The starting design was a nanobody modelled with all three CDR loops against a TrfB transcriptional repressor protein domain-containing protein from Acidovorax.

Target sequence: MTQGEFVPVSIPEFEALQHLLQRTLSADRIAAARMVMVDGNSYQEAADKFAVTRQAVWKTVQRMRETLQVYKEACVIEEAAIERTLPRGWRRATITAPAAIVERSLAEAQAAHQARLHQVAEAGAALLATSSLRRRSTDWQ

Starting nanobody: QLQLVESGGGLVQAGGSMRLSCAASRNLDYIAMGWHRQAPGKQRELVAKIEWFRLDYADSVKGRFTISRDNTKNTVYLQMNSLKVEDTAVYYCAAYFIITNGNYWGQGTQVTVSS

Modelled complex:
């Protein structure tokens, strides 16, 4: 028994759900679910329009809701895992901005990445040079 | 890591109102969230739960409390009206994950209702 206010799914999110599930759900069930999840219509209104039972619409909506929730949880888990692999002081983000700003931001990020690669290579070279000097010192006479 | 931070608690007179906030450190759209409370000497109990498709309330708070969320701020709210002395408790924010079969909890915020 569920009481609650409707929160609509965005059109892009519903379209993604449709692609994930369209091989296992009929076009009529997906269309009925759209009426409920995107447009805010009742289960009965959607059922009437597509000549399916209210329970069939409910089951379809529940499956789509669970699929979206699981997908979003997986995204949170993946992002946390990625963050653990980043160097100290580094963050990963997605931005939406005018193209010139995005291009400048990407260029700056690439430059920082290249500087880090160079820094790592220099540290490795210094370590190898230290090992060579120590070995040469013991070869005397 | 996911963090939940509650705020807005404090002292209020019976019959008054208070709004609790729970800020998440990342976007939790479509993930179930809720408020629990624990009064001294009592077990922690569910107060309100918001799933993106439904809301649930404990019987003791129906009609007085409203849970809502603002996904642009990654924040869940609990509006508490007509407060009673028996609403006195530490209130905890929670996020419920299906995949991990686990919950994430905030630190809690004290609400004290005086008569």
């Amino acid at each position: 028994m569920t009481q609650g206010e409707f929160v609509p799914v965005s059109i892009p999110e519903f379209e993604a759900l449709q692609h994930l599930l369209q091989r296992t759900l009929s076009a009529d069930r997906i269309a009925a679910a759209r009426m409920v999840m995107v447009d805010g219509n009742s289960y009965q209104e959607a059922a009437d329009k597509f000549a399916v039972t209210r329970q069939a619409v409910w089951k379809t909506v529940q499956r789509m809701r669970e699929t979206l929730q699981v997908y979003k949880e997986a995204c949170v888990i993946e992002e946390a895992a990625i963050e653990r692999t980043l160097p100290r002081g580094w963050r990963r983000a997605t931005i939406t901005a005018p193209a010139a700003i995005v291009e400048r931001s990407l260029a700056e990020a690439q430059a920082a990445h290249q500087a880090r690669l160079h820094q790592v290579a220099e540290a490795g070279a210094a370590l190898l040079a230290t090992s060579s000097l120590r070995r040469r010192s013991t070869d005397w006479q | 890591q996911l963090q939940l931070v509650e705020s807005g608690g404090g002292l209020v007179q019976a019959g008054g109102s208070m709004r609790l906030s729970c800020a998440a450190s990342r976007n939790l759209d479509y993930i179930a969230m809720g408020w629990h409370r624990q009064a001294p000497g009592k077990q922690r109990e569910l107060v309100a739960k918001i799933e993106w498709f439904r809301l649930d309330y404990a019987d003791s708070v129906k009609g007085r409390f409203t849970i809502s969320r603002d996904n642009t701020k990654n924040t869940v709210y609990l509006q508490m009206n007509s407060l009673k002395v028996e609403d006195t408790a530490v209130y905890y924010c929670a996020a419920y994950f299906i995949i991990t079969n686990g919950n994430y909890w905030g630190q809690g915020t004290q609400v004290t209702v005086s008569s």

Numbering runs sequentially along each chain, with no antibody scheme. In CDR1, R26 formed a salt bridge with target E83, and Y30 hydrogen-bonded to target E13. In CDR2, W52 lay among target V9, M37, R65 and L68. CDR3 residues F97, I98 and I99 followed the target helix around E73. All structures and binding effects described here, however plausible, were computed and not measured. Each design was compared with the parent sequence, meaning the best one up to that point.

F53R+R54Y was predicted to be advantageous and became the parent sequence. Binder position 53 exchanged its contact with target R65 for a backbone hydrogen bond to G4. Whereas R54 had lacked a steady partner, Y54 rested against target M1 and Q3 and hydrogen-bonded to Y43. Binder E51 also gained a salt bridge to target R65, and W52 a hydrogen bond to the target's V7 backbone. Closer engagement of the target's N-terminal loop probably helped, although neither change was tested alone.

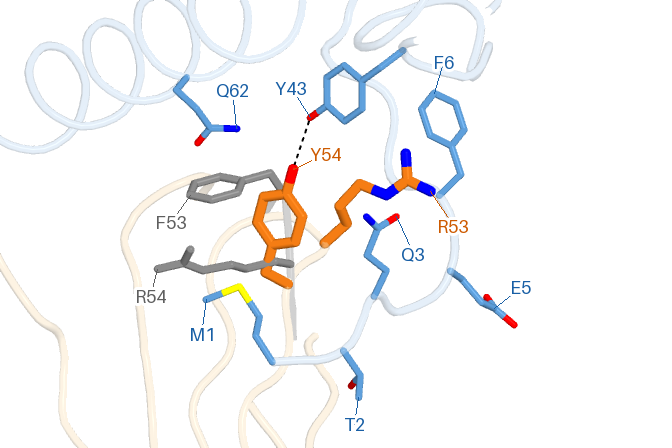
F53R+R54Y near target M1, Q3 and Y43, with old side chains in gray, new ones in orange and target residues in blue. Each close-up shows one of several predicted models, with close polar atoms joined by dashes; the text follows the consensus of the predictions, so the two can differ.

With Y30V+R53H, predicted affinity decreased. The binder's V30 still touched target L68 and K72 but, being short and nonpolar, lost the hydrogen bond to E13. H53 kept the backbone bond to target G4 and added contacts with Q3, F6 and V7, which apparently did not make up for the losses.

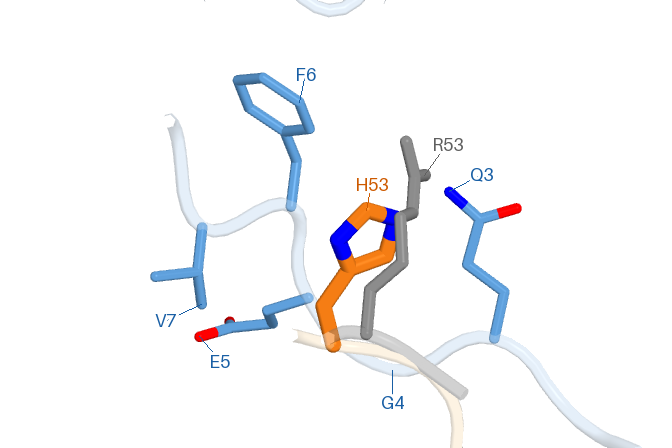
R53H beside target residues Q3 through V7.

Y30W+R53F was expected to be a stronger binder and was carried forward. The larger ring of W30 preserved the tyrosine's contacts, including a hydrogen bond to target E13, and also reached V7 and V9. Back at binder position 53, phenylalanine spread over target Q3, E5, F6 and V7 while keeping the backbone bond to G4. Either ring, or both, may have helped by covering more of this loop.

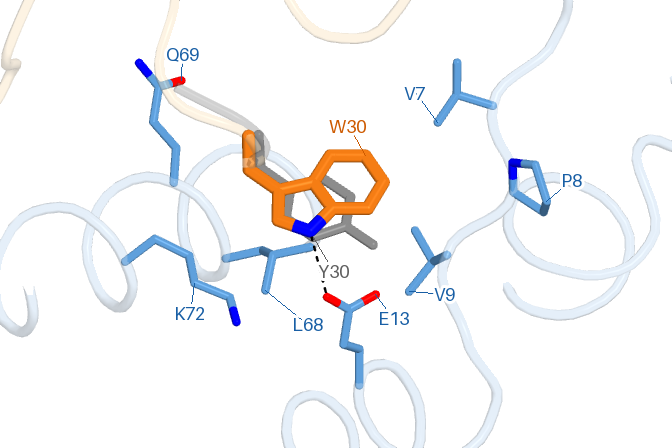
Y30W among target V7, V9, E13, L68 and K72.

W30Y+W52Y was far less likely to bind, by the model. No reliable placement emerged, so the new contacts could not be read. In the parent sequence, both tryptophans had bridged target V7 and nearby helical residues, a span that smaller rings might have filled poorly.

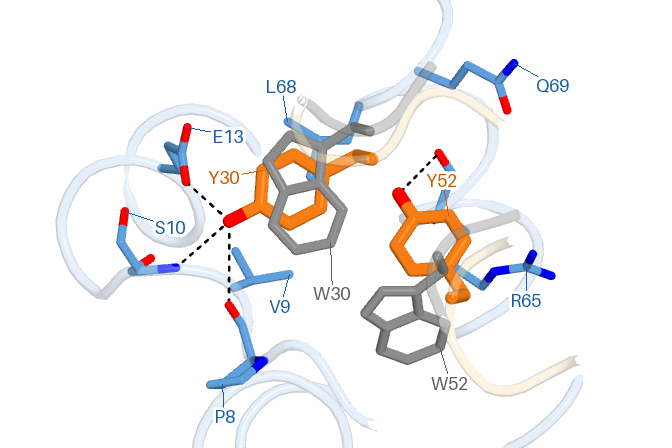
W30Y+W52Y with target V9, E13, R65 and L68.

Predicted binding was reduced for W30Y+L55T. Binder Y30 held the hydrogen bond to target E13 but no longer reached V7 or V9. T55 retained the leucine's backbone bond to target T2 and lost its contact with G4. Since these hydrogen bonds survived, lost packing was the likelier cause.

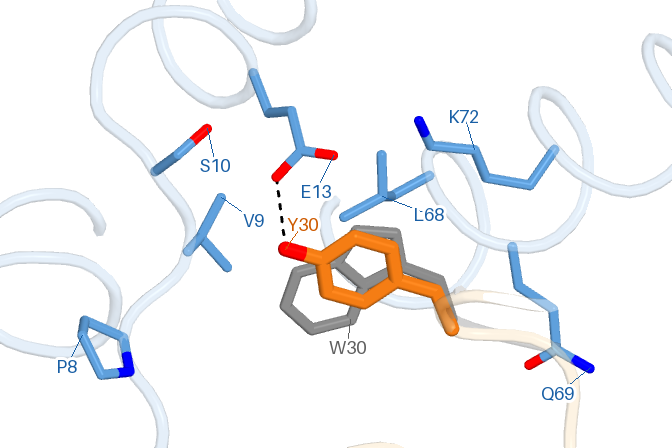
W30Y near target V9, E13, L68 and K72.

R26S+A32P increased predicted affinity and gave the next parent sequence. Binder R26 had formed salt bridges with target E79 and E83, whereas the short S26 hydrogen-bonded to E79 and touched V76. P32 settled against target Q69, which alanine had only grazed. Binder L2 also met target V76, and W52 met target F6. A closer fit may have outweighed the salt bridges, which often contribute little when exposed to water.

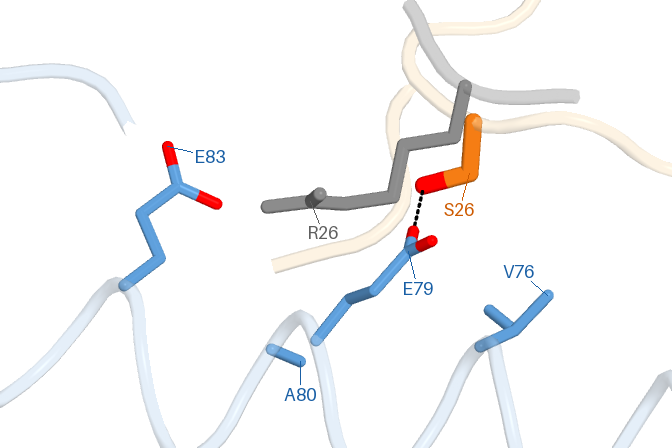
R26S alongside target V76, E79, A80 and E83.

W52Y+F53G was predicted to be damaging. The binder's Y52 touched target V9 and R65 but lost the tryptophan's contacts with F6, M37 and V61 and its hydrogen bond to the V7 backbone. G53, with no side chain, only skimmed the loop that phenylalanine had covered, and the salt bridge from binder E51 to target R65 disappeared. CDR2 seemed to have lost much of its grip.

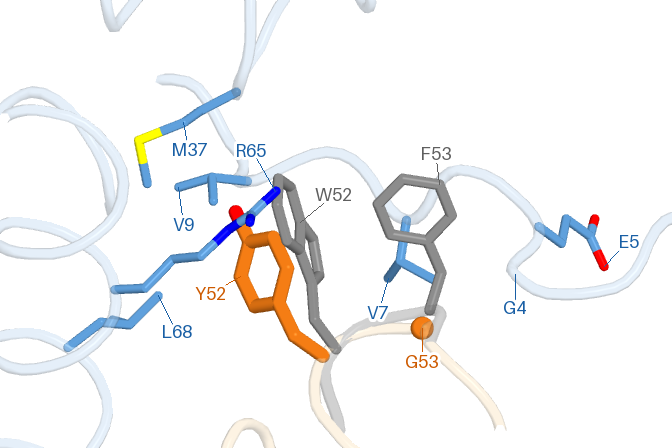
W52Y+F53G with target G4, E5, V7, V9, M37 and R65.

For S26G+P32Y, predicted affinity decreased sharply. G26 gave up the serine's contacts with target V76 and E79. Y32 stayed against target Q69 and added a hydrogen bond to it, but binder E51 and W52 lost their respective bonds to target R65 and V7. The bulky ring or the more flexible CDR1 backbone may have disturbed the seating of CDR2.

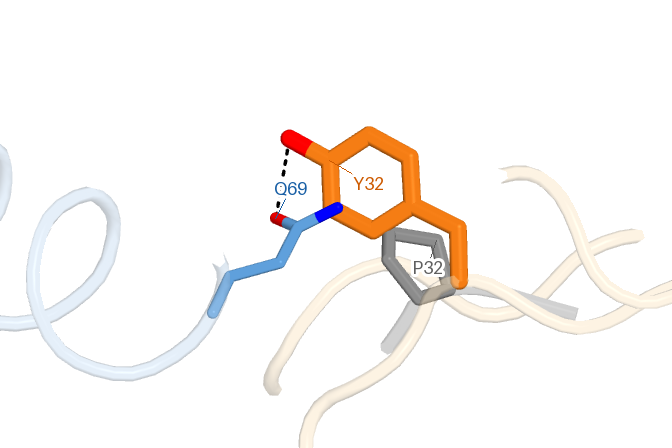
P32Y next to target Q69.

Y54F+F97N was expected to be a much weaker binder, and it could not be placed on the target with confidence. Binder Y54 had lain against target M1, Q3 and R65, and F97 against target E73 and V76. Replacing a ring with a small amide was chemically more drastic than removing a hydroxyl, but the two effects could not be separated.

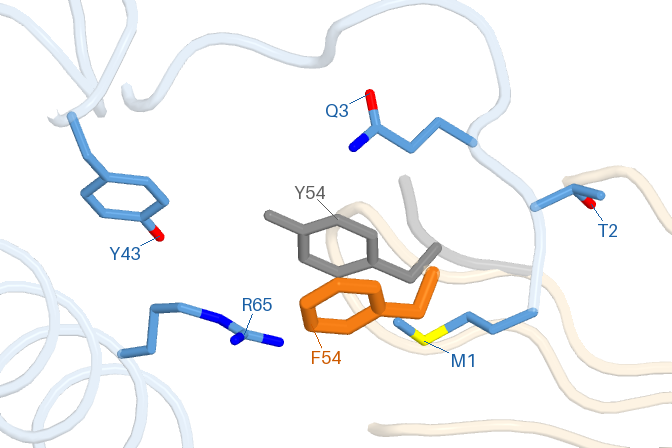
Y54F laid onto the parent sequence's pose, near target M1, Q3, Y43 and R65.

The model rated S26R+L55T less likely to bind. Binder R26 recovered its salt bridges to target E79 and E83, yet both this position and binder L2 lost touch with target V76. T55 again kept the backbone bond to target T2 without reaching G4. The added charge pairs apparently did not offset the lost packing.

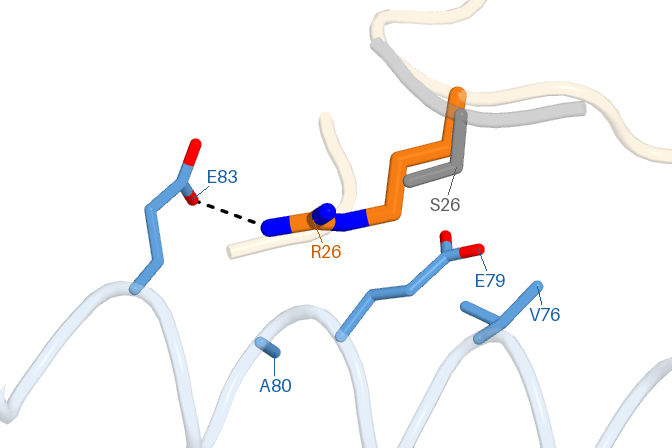
S26R alongside target V76, E79, A80 and E83.

W30Y+F53G reduced predicted binding. Y30 kept the hydrogen bond to target E13 but let go of V7 and P8, while G53 made only glancing contact with target G4 and E5. The binder's E51 salt bridge was lost too. Both changes removed aromatic surface from the target's N-terminal loop, a plausible reason for the decline.

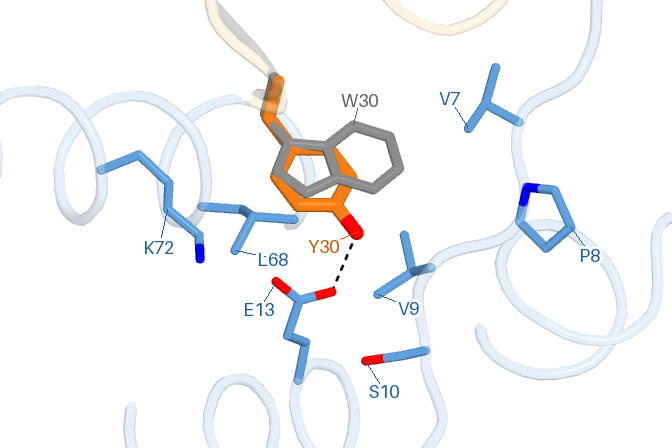
W30Y with target V7, P8, V9 and E13.

D29G+I31Y was predicted to be severely damaging. G29 removed a negative charge close to target E13 but had no lasting contact of its own. Where I31 had touched target K72 and E73, Y31 touched Q69 and hydrogen-bonded to E73. Meanwhile binder S26, W30 and E51 lost their links to target V76, V9 and R65, respectively. Any relief of repulsion was presumably outweighed by crowding from the ring or a looser loop.

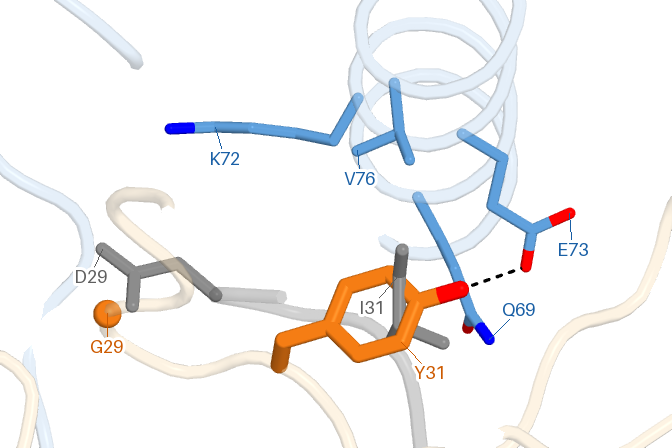
D29G+I31Y near target Q69, K72, E73 and V76.

With W30Y+I31K, predicted binding was greatly reduced, and no dependable pose was obtained. Binder I31 had sat against target K72 and E73, so a lysine there might have been repelled by the former or been costly to bury. The smaller ring at binder position 30 could also have contributed, but there were no contacts to confirm either idea.

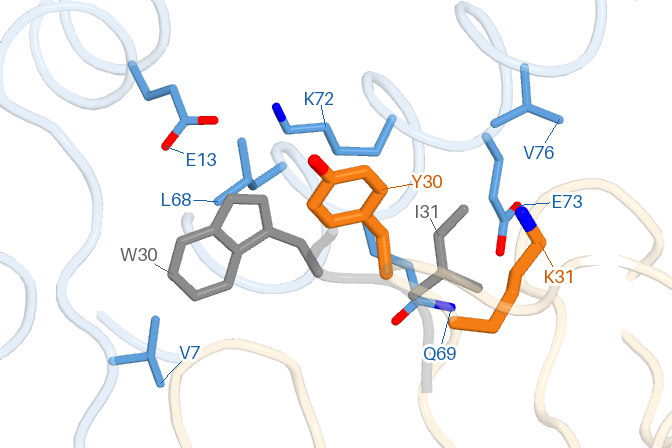
W30Y+I31K with target V7, E13, L68, K72 and E73.

L28F+I99M was predicted to be tolerated, with binding essentially unchanged, and the parent sequence was retained. F28 leaned on target V76, which leucine had scarcely reached, while binder S26 lost that contact. M99 reproduced the isoleucine's interactions with target V70, E73 and A74 but missed I77. Small gains and losses appeared to cancel.

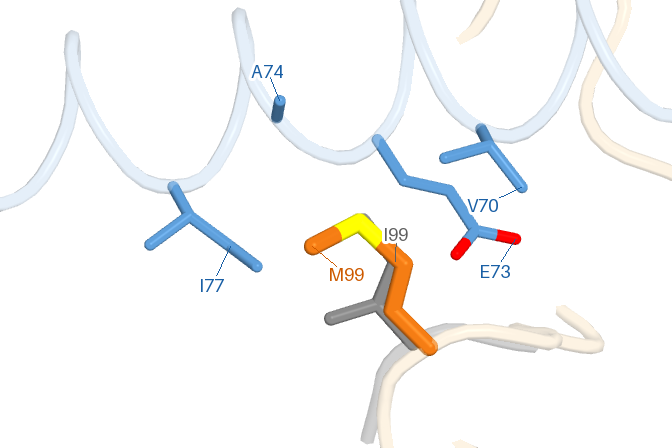
I99M against target V70, E73, A74 and I77.

Y57Q+F97R was much less likely to bind, by the model. Q57 lost a faint contact with target T2, and R97 touched target E73 but no longer V76. The nanobody shifted, pulling its L2 and S26 away from target V76 and bringing W30 onto it. Although arginine offered a charge opposite to that of target E73, no salt bridge appeared, suggesting that a nonpolar ring suited this site better.

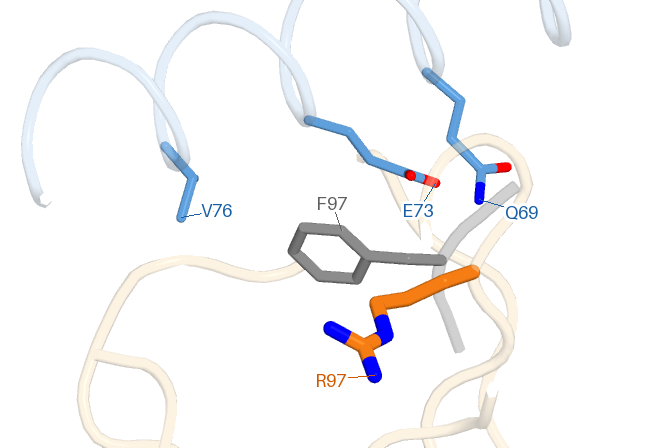
F97R near target Q69, E73 and V76.

W30V+I98K was expected to be a weaker binder. V30 lost the tryptophan's contacts with target V7, P8, V9 and E13. K98 kept the backbone bond to target E73 but left Q69 and V70 for a salt bridge with E66. Binder D29 also paired with target K72, while the E51 bridge to target R65 broke. New charge pairs again seemed a poor exchange for nonpolar contact.

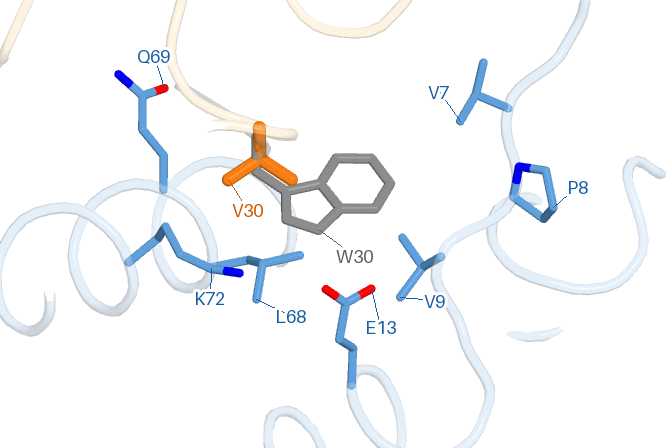
W30V among target V7, P8, V9, E13, L68 and K72.

The best design overall differed from the start by R26S+Y30W+A32P+R54Y. It was predicted to bind far better than the starting nanobody, and its interface was modelled with confidence.

Final sequence: QLQLVESGGGLVQAGGSMRLSCAASSNLDWIPMGWHRQAPGKQRELVAKIEWFYLDYADSVKGRFTISRDNTKNTVYLQMNSLKVEDTAVYYCAAYFIITNGNYWGQGTQVTVSS

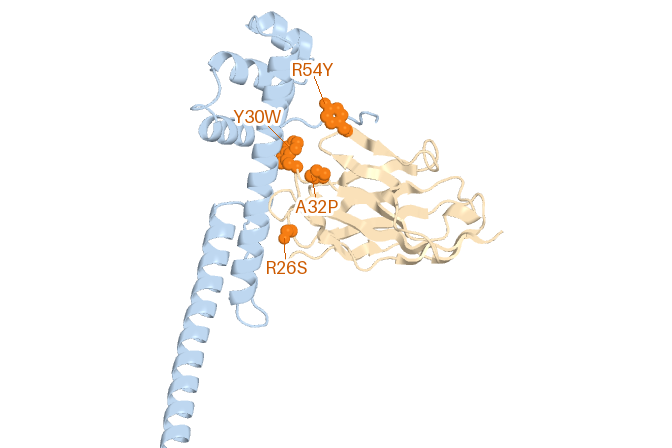
The whole final complex, with the target in pale blue, the binder in pale orange and the side chains that differ from the start as orange spheres.

Taken together, the predictions favored a binder that held both the target's N-terminal loop and its helix from V61 to E83, although paired changes left individual contributions uncertain. On the loop side, they favored large aromatic side chains: binder W30 and W52 to join loop and helices while supplying hydrogen bonds, and F53 and Y54 to cover the target's first residues. Backbone bonds from binder F53 and L55 to target G4 and T2, and the salt bridge from binder E51 to target R65, completed that patch.

Along the helix, the predictions favored compact side chains at binder S26, I31 and P32, and nonpolar ones at F97, I98 and I99, with the last two bonding to target E73 through their backbones. Hydrophobic replacements at binder positions 28 and 99 were tolerated together. The changes to avoid, by the model, were shrinking either tryptophan, placing glycine at 53 or threonine at 55, adding bulk or charge at 31, putting a large aromatic ring at 32, making 97 polar, and trading close packing for extra salt bridges.